# Mutating a minibinder against yeast AP-2 sigma

The target is AP-2 complex subunit sigma from Saccharomyces cerevisiae.

Target sequence: MAVQFILCFNKQGVVRLVRWFDVHSSDPQRSQDAIAQIYRLISSRDHKHQSNFVEFSDSTKLIYRRYAGLYFVMGVDLLDDEPIYLCHIHLFVEVLDAFFGNVCELDIVFNFYKVYMIMDEMFIGGEIQEISKDMLLERLSILDRLD

Starting binder sequence: MLDFLLNQLKHLVENFEIDKALDLAGVMQDYVKVFDDDQVDEAIDFLKDMLKEVKKDKKKAKSKKDKEELALLIKFIKDMINFLKYEKERANS

This is the structural model for those sequences.
């Protein structure tokens, strides 16, 4: 099971993170159009009464969670198991929260290269590499000293 | 394409449009795959020059508000330089 892309945007649709693990990354215009479509799909939903997943295309569904003013989105294969990716999103946010100490949108804005490093410690080629929060934080503390 | 992206980034940073500059950074991660190492290095050098100018402006700034805004710009430009270095290493691995 592999993630096709990871995306974070705020309520206004401003992108905070984007990482493509599939062929979308070879055409930046297609990437921009896809992001705008994803934002429109997710921002229009009634989150109290609708699931945290929605079909995006004939090959991709979106799994997403909202944390305060941010939406974290994973694009995954239509046949993949949604609850696992909801856990992966939550783990990513918990790692950010522990690393930055009560993470907020501004931490992501002004430390974005570290946020990408954290994401890449968790996912290689869209496949999750580590699910232990403590192990991730230990490895990140070592990498942070090397910067 | 590189000249266009760098000039757009310079304009956004000079006008303190950090949100738009971050959107451009996301777009640049797609373009790094088409740029050779020399083009990426050129972008890094351009950003280092921009960083020098913003640091000079911060030293000359008279108000606390201006110093704080320029400090945020310095942080952002440093992050962009580190991001391009990181993406170049990642693309080559």
């Amino acid at each position: 099971m592999a993630v096709q892309f990871i995306l974070c945007f705020n309520k206004q649709g401003v992108v905070r993170l984007v990482r493509w693990f599939d062929v979308h990354s070879s055409d930046p215009q297609r990437s921009q159009d896809a992001i705008a479509q994803i934002y429109r799909l997710i921002s229009s939903r009634d989150h109290k009464h609708q699931s945290n997943f929605v079909e995006f295309s004939d090959s991709t569904k979106l799994i997403y969670r909202r944390y305060a003013g941010l939406y974290f989105v994973m694009g995954v294969d239509l046949l993949d198991d949604e609850p696992i990716y909801l856990c992966h999103i939550h783990l990513f946010v918990e790692v950010l929260d522990a690393f930055f100490g009560n993470v907020c949108e501004l931490d992501i804005v002004f430390n974005f290269y570290k946020v990408y490093m954290i994401m890449d410690e968790m996912f290689i080629g869209g496949e999750i590499q580590e699910i232990s929060k403590d192990m991730l934080l230990e490895r990140l503390s070592i990498l942070d000293r090397l910067d | 394409m590189l000249d266009f992206l760098l000039n757009q980034l310079k304009h956004l940073v000079e006008n303190f449009e950090i949100d738009k500059a971050l959107d451009l950074a996301g777009v640049m991660q797609d373009y790094v795959k088409v740029f050779d190492d020399d083009q990426v290095d050129e972008a890094i050098d351009f950003l280092k020059d921009m960083l020098k100018e913003v640091k000079k402006d911060k030293k000359k700034a008279k108000s606390k508000k201006d110093k704080e805004e320029l400090a945020l710009l310095i942080k952002f430009i440093k992050d962009m330089i580190n991001f391009l270095k990181y993406e170049k290493e990642r693309a080559n691995s």

All structures and outcomes here are computational predictions, untested by experiment.

## Gln29Arg and Asp79Gln

In binder helix 2, Gln29 hydrogen-bonds to the target's Tyr116 and Val18 backbone. In helix 4, Asp79 bonds to the backbone of target Asn111 and rests against Phe112 and Tyr113.

Predicted binding is essentially unchanged, so the starting design remains the parent sequence. Arg29 keeps the bond to target Tyr116 and reaches the Arg16 backbone, while Gln79 bonds to the target backbone at Phe112 and Tyr113. The new polar contacts may simply compensate for the old.

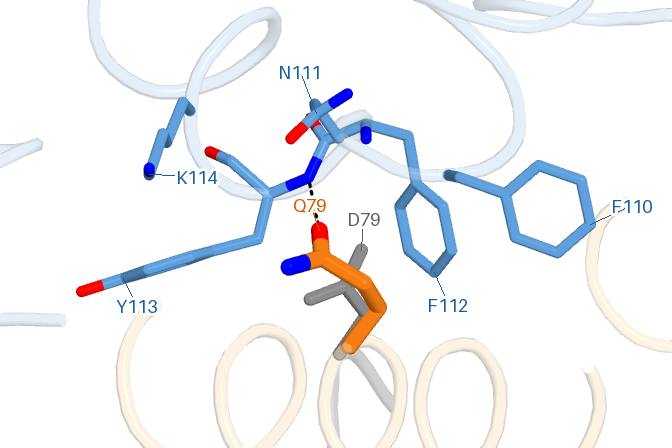
Asp79Gln near target Phe110 to Lys114, with the old side chain gray, the new one orange and target residues blue. Only one of the repeated predictions is pictured each time, with dashes for its possible hydrogen bonds; the discussion ignores those that don't recur across predictions.

## Val27Leu and Asp79Leu

Val27 in helix 2 touches target Gln32, and Asp79 supplies its backbone hydrogen bond.

The pair is predicted to impair binding and is dropped. No reliable binding arrangement emerges. Leucine's side chain cannot replace the bond at position 79, a plausible cause, though Val27Leu may contribute.

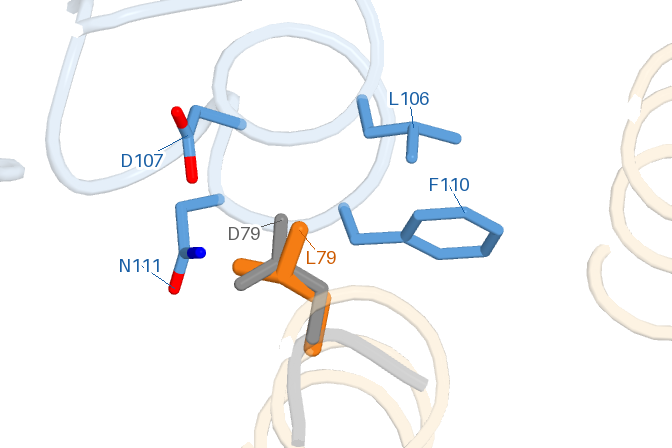
Asp79Leu near target Leu106, Asp107, Phe110 and Asn111, with the parent overlaid on the mutant's pose.

## Val34Ala

Val34, in binder helix 2, has no consistent contact with the target.

Trimming it to alanine is predicted to improve binding, and this mutant becomes the parent sequence. Ala34 makes no steady contact either. Elsewhere, binder Asp19 meets target Val14, and binder Val27 replaces Asp30 against target Pro28, but these shifts do not clearly explain the gain.

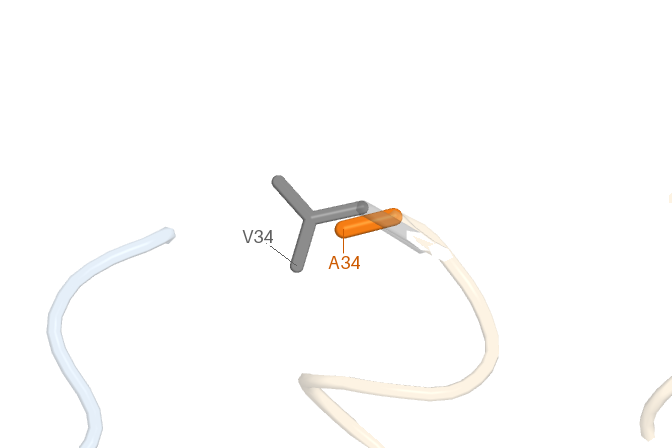
Val34Ala, with no target residue near enough to draw.

## Asn82Leu

Asn82 in helix 4 lies against target Tyr113.

Leucine leaves predicted binding about the same and is not kept. It touches the same ring, suggesting that this contact does not need the amide.

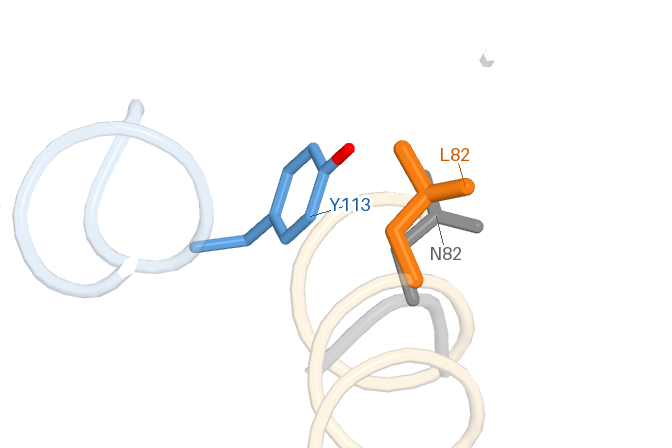
Asn82Leu beside target Tyr113.

## Leu22Gln and Asp79Ile

Leu22 in helix 2 contacts target Arg16, Val109 and Phe112, while Asp79 bonds to the target's Asn111 backbone.

Binding is predicted to be severely impaired, and the parent sequence stays. The binder's placement becomes uncertain. Both mutations may be mismatched, since one puts an amide on a largely hydrophobic patch and the other puts hydrocarbon against polar backbone.

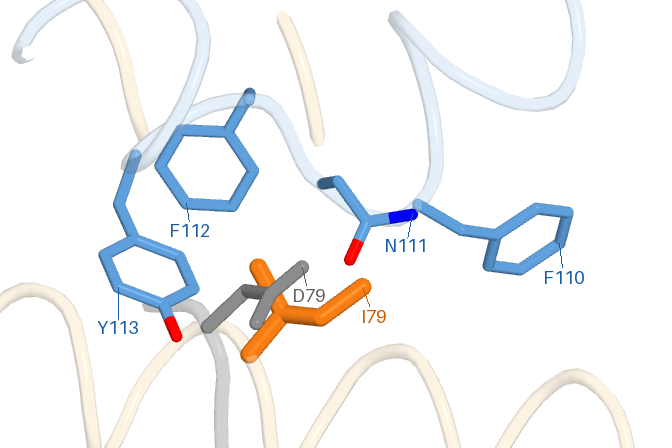
Asp79Ile with target Phe110 to Tyr113.

## Tyr31Phe, Lys75Gln and Asp79Gln

Tyr31 in helix 2 touches target Pro28. Lys75 in helix 4 hydrogen-bonds to the target's Asn111 and Phe110 backbone, one turn from binder Asp79.

The mutant is predicted to bind much like the parent sequence, which is retained. Phe31 still touches Pro28, Gln75 keeps the Phe110 bond, and Gln79 again bonds to the target backbone. The tyrosine hydroxyl and lysine charge appear dispensable in this combination.

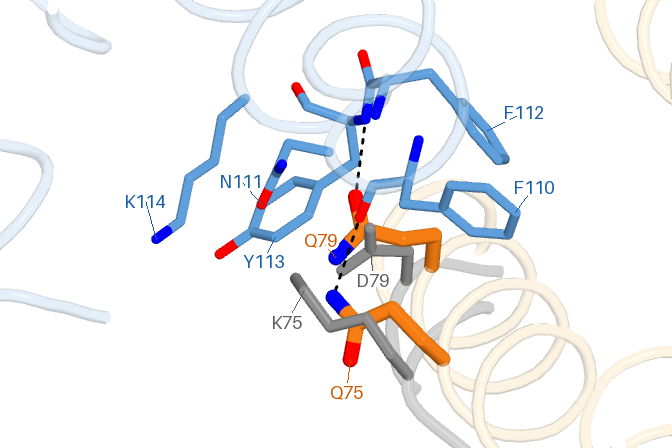
Asp79Gln and Lys75Gln near target Phe110 to Lys114.

## Phe16Leu, Asp30Val and Phe83Trp

Phe16 sits in a binder loop without a steady target partner. Asp30 in helix 2 only grazes target Ser25, Pro28 and Ser31, and Phe83 in helix 4 meets target Phe112 and Tyr116.

Together these mutations are predicted to improve binding greatly, and all enter the parent sequence. Val30 contacts target Val15, Trp83 adds target Tyr113 to its aromatic partners, and binder Asp23 takes over from Asp19 in a salt bridge to target Arg16. Better hydrophobic packing is a likely reason, although no single mutation can be credited.

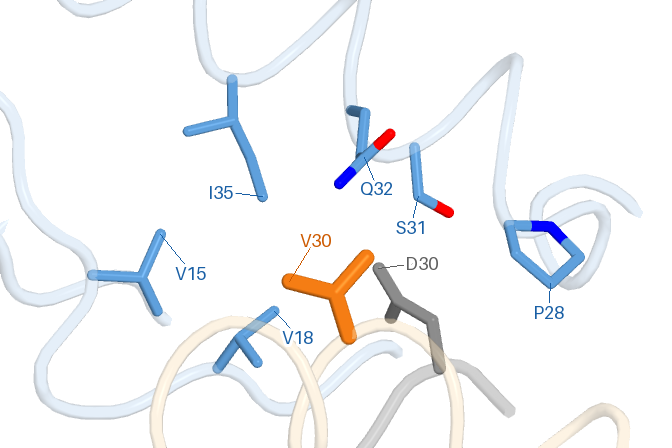
Asp30Val near target Val15, Val18, Pro28, Ser31, Gln32 and Ile35, with the parent overlaid on the mutant's pose.

## Gly26Leu, Val30Asp and Asp79Gln

In helix 2, Gly26 brushes target Val15 and Val30 rests on it. Asp79 now bonds to the target backbone at Phe112 and Tyr113.

The prediction is a large impairment of binding, so the mutant is discarded. It has no dependable pose. Because glutamine at 79 is tolerated in earlier mutants, suspicion falls on crowding by Leu26 or the charge restored at 30.

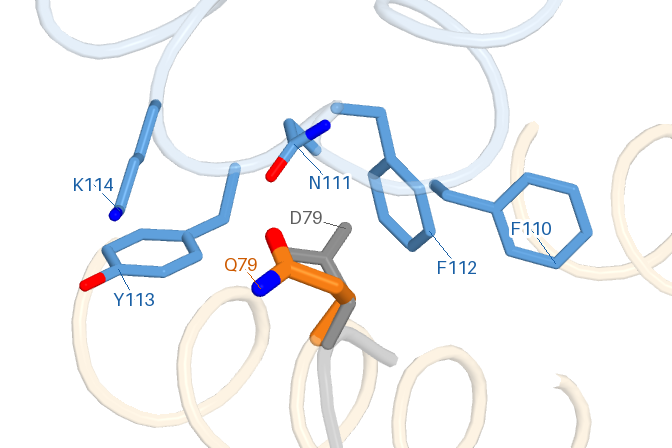
Asp79Gln with target Phe110 to Lys114.

## Gly26Leu and Asp79Leu

Gly26, lying close to target Val15, and the backbone-bonding Asp79 both become leucine.

This too is predicted to impair binding sharply and is not carried forward. The complex is too uncertain to assign contacts. Both mutants containing Leu26 fare poorly, consistent with limited room there, but each carries another suspect mutation.

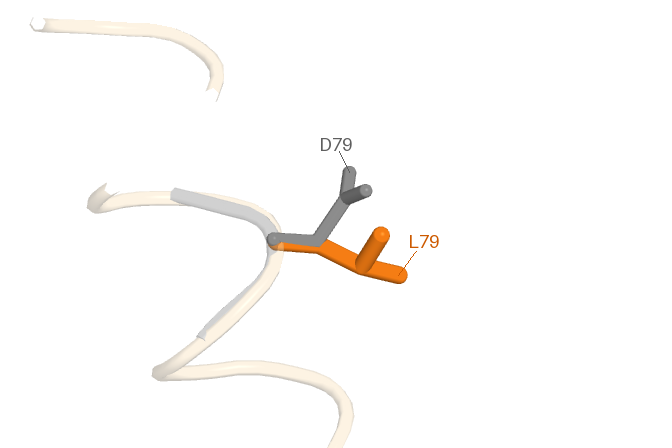
Asp79Leu with the parent overlaid on the mutant's pose and no target residue within drawing range.

## Leu72Val and Arg90Lys

In helix 4, Leu72 touches target Phe110. Arg90 forms a salt bridge with target Asp120 and lies against the like-charged target Arg19.

Though conservative, the mutations are predicted to impair binding heavily, and the parent sequence stands. No trustworthy pose remains. Valine may fall short of Phe110, or lysine may poorly mimic arginine's broad guanidinium group; the effects cannot be separated.

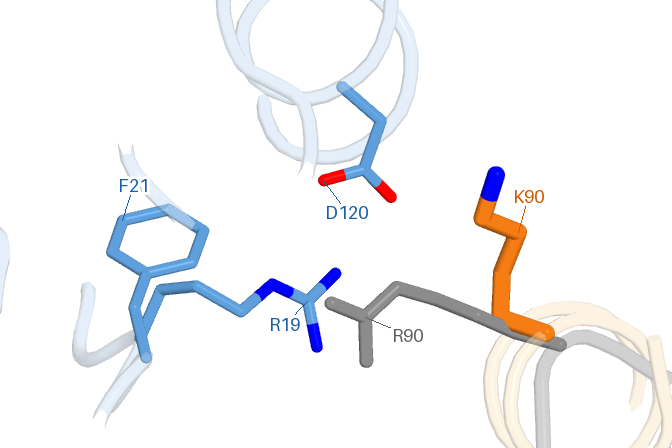
Arg90Lys with target Arg19, Phe21 and Asp120.

## Asn82His

Binder Asn82, still against target Tyr113, becomes histidine.

The mutation is predicted to impair binding, so asparagine stays. His82 keeps the Tyr113 contact, while binder Lys75 and Asp79 lose packing against target Phe110 and Asn111, respectively. Since leucine is tolerated in an earlier parent, the ring's shape may matter more than bulk, but the contacts do not settle this.

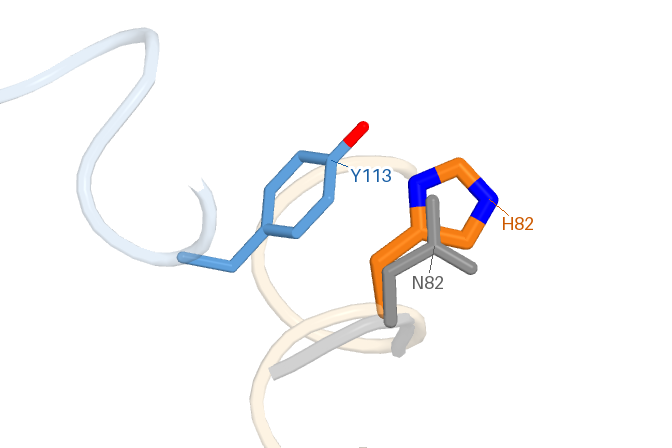
Asn82His beside target Tyr113.

## Gln29Ile, Val30Asp and Lys33Leu

Along helix 2, Gln29 touches target Phe112 and hydrogen-bonds to Tyr116, Val30 meets target Val15, and Lys33 skims target Trp20 and Asp22.

Predicted binding is greatly impaired, and none of these mutations is kept. Ile29 contacts target Val18, Leu33 meets target Trp20, and Asp30 hydrogen-bonds to target Gln32 while touching Ser31 and Ile35. These new contacts apparently cannot repay those lost at positions 29 and 30, perhaps partly because taking aspartate out of water is costly.

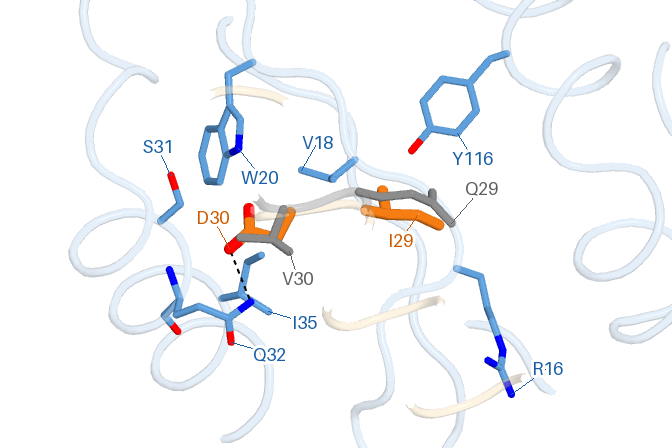
Val30Asp and Gln29Ile among target Arg16, Val18, Trp20, Ser31, Gln32, Ile35 and Tyr116.

## Ala25Leu, Asp79Phe and Met80Tyr

Ala25 in helix 2 and Met80 in helix 4 both touch target Phe112, whose backbone bonds to binder Asp79.

Enlarging all three is predicted to impair binding severely, leaving the parent sequence in place. The binder cannot be placed with confidence. Overcrowding around Phe112 and lost backbone hydrogen bonds are both plausible causes.

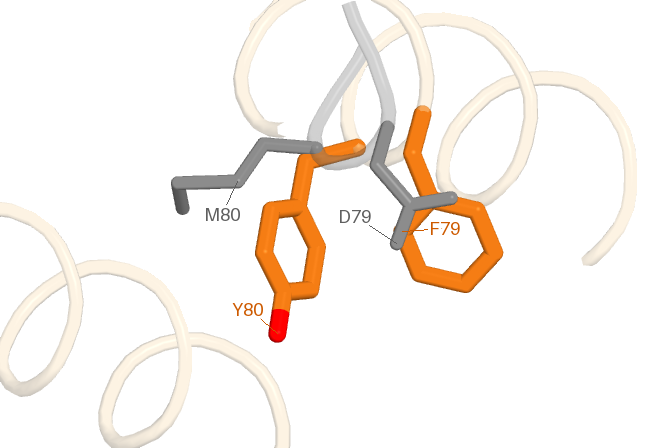
Asp79Phe and Met80Tyr, with the parent overlaid on the mutant's pose and no target residue near enough to show.

## Trp83Leu

Binder Trp83 spans the target's Phe112, Tyr113 and Tyr116.

Leucine alone is predicted to impair binding greatly, so tryptophan is retained. The mutant lacks a reliable pose. Phenylalanine and tryptophan both support a defined interface, suggesting that this aromatic cluster needs a broad ring that leucine cannot supply.

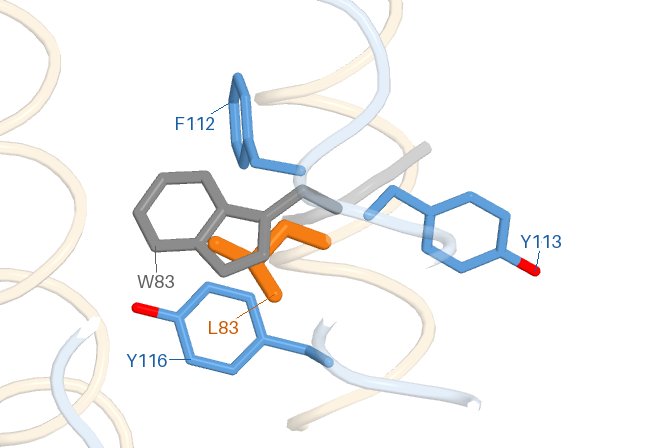
Trp83Leu with target Phe112, Tyr113 and Tyr116.

## Leu22Pro and Val30Tyr

In helix 2, Leu22 rests on target Val109 and Phe110, and Val30 on target Val15.

A major impairment of binding is predicted, and the mutant is set aside. Its placement is unresolved. Proline probably disturbs the helix while removing hydrophobic contact, and tyrosine may be too large for position 30.

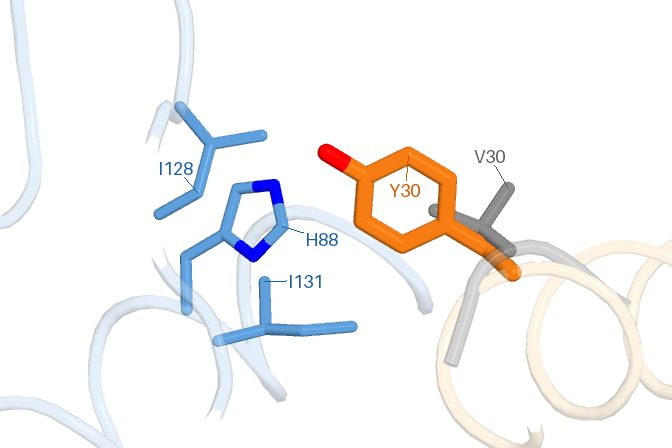
Val30Tyr near target His88, Ile128 and Ile131, with the parent overlaid on the mutant's pose.

## Glu69Asp and Asp79Asn

Glu69 in helix 4 has no lasting target contact. Asp79 touches target Asn111 and Tyr113 and bonds to the Phe112 and Tyr113 backbone.

This pair is predicted to improve binding substantially, and both mutations are kept. Asn79 preserves those hydrogen bonds and packs against the whole target stretch from Phe110 to Tyr113, while Asp69 makes no steady contact. Binder Gln29 gains a bond to the target's Arg16 backbone, and binder Lys75 loses its bond to Asn111. A compact neutral amide may fit more comfortably than a carboxylate, though Glu69Asp could share the credit.

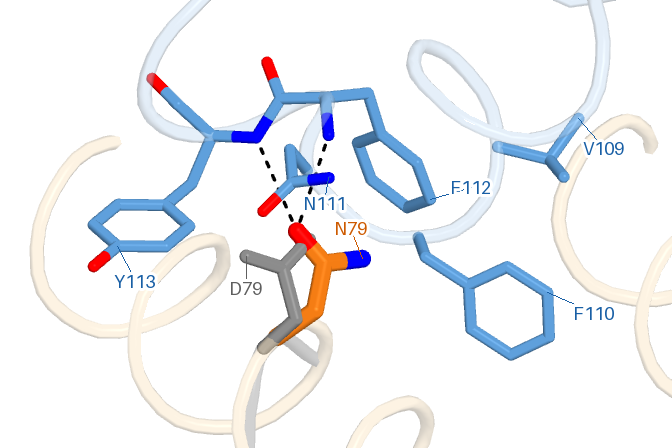
Asp79Asn with target Val109 to Tyr113.

## The resulting design

The best design carries Phe16Leu, Asp30Val, Val34Ala, Glu69Asp, Asp79Asn and Phe83Trp. Its interface is confidently modelled, and it is predicted to bind far better than the starting binder.

Final sequence: MLDFLLNQLKHLVENLEIDKALDLAGVMQVYVKAFDDDQVDEAIDFLKDMLKEVKKDKKKAKSKKDKEDLALLIKFIKNMINWLKYEKERANS

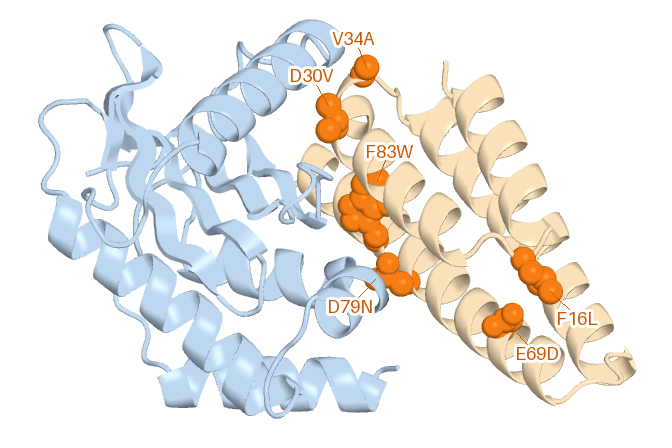
The final complex, with the target pale blue, the binder pale orange and side chains that differ from the start as orange spheres.

## What the predictions favor

The predictions favor a binder whose two contacting helices cover the target's hydrophobic patch of Val109, Phe110, Phe112, Tyr113 and Tyr116. The clearest preference is for a large aromatic at binder position 83. Leucines at 22 and 72, with Ala25, Phe76 and Met80, complete the packing. Position 79 favors a polar side chain that can bond to the target backbone, with asparagine in the best design.

In helix 2, the favored binder has small residues at 25, 26 and 34, valine at 30 against target Val15, and a hydrogen-bonding residue at 29 for target Tyr116. Salt bridges join binder Asp23, Glu87 and Arg90 to target Arg16, Arg19 and Asp120, respectively, although none is tested alone.

Single mutations argue against leucine at binder position 83 and histidine at 82. Combined mutants argue, less certainly, against hydrophobic residues at 29 or 79, glutamine or proline at 22, aspartate or tyrosine at 30, extra bulk at 25, 26 or 80, and shortening 72 and 90 together.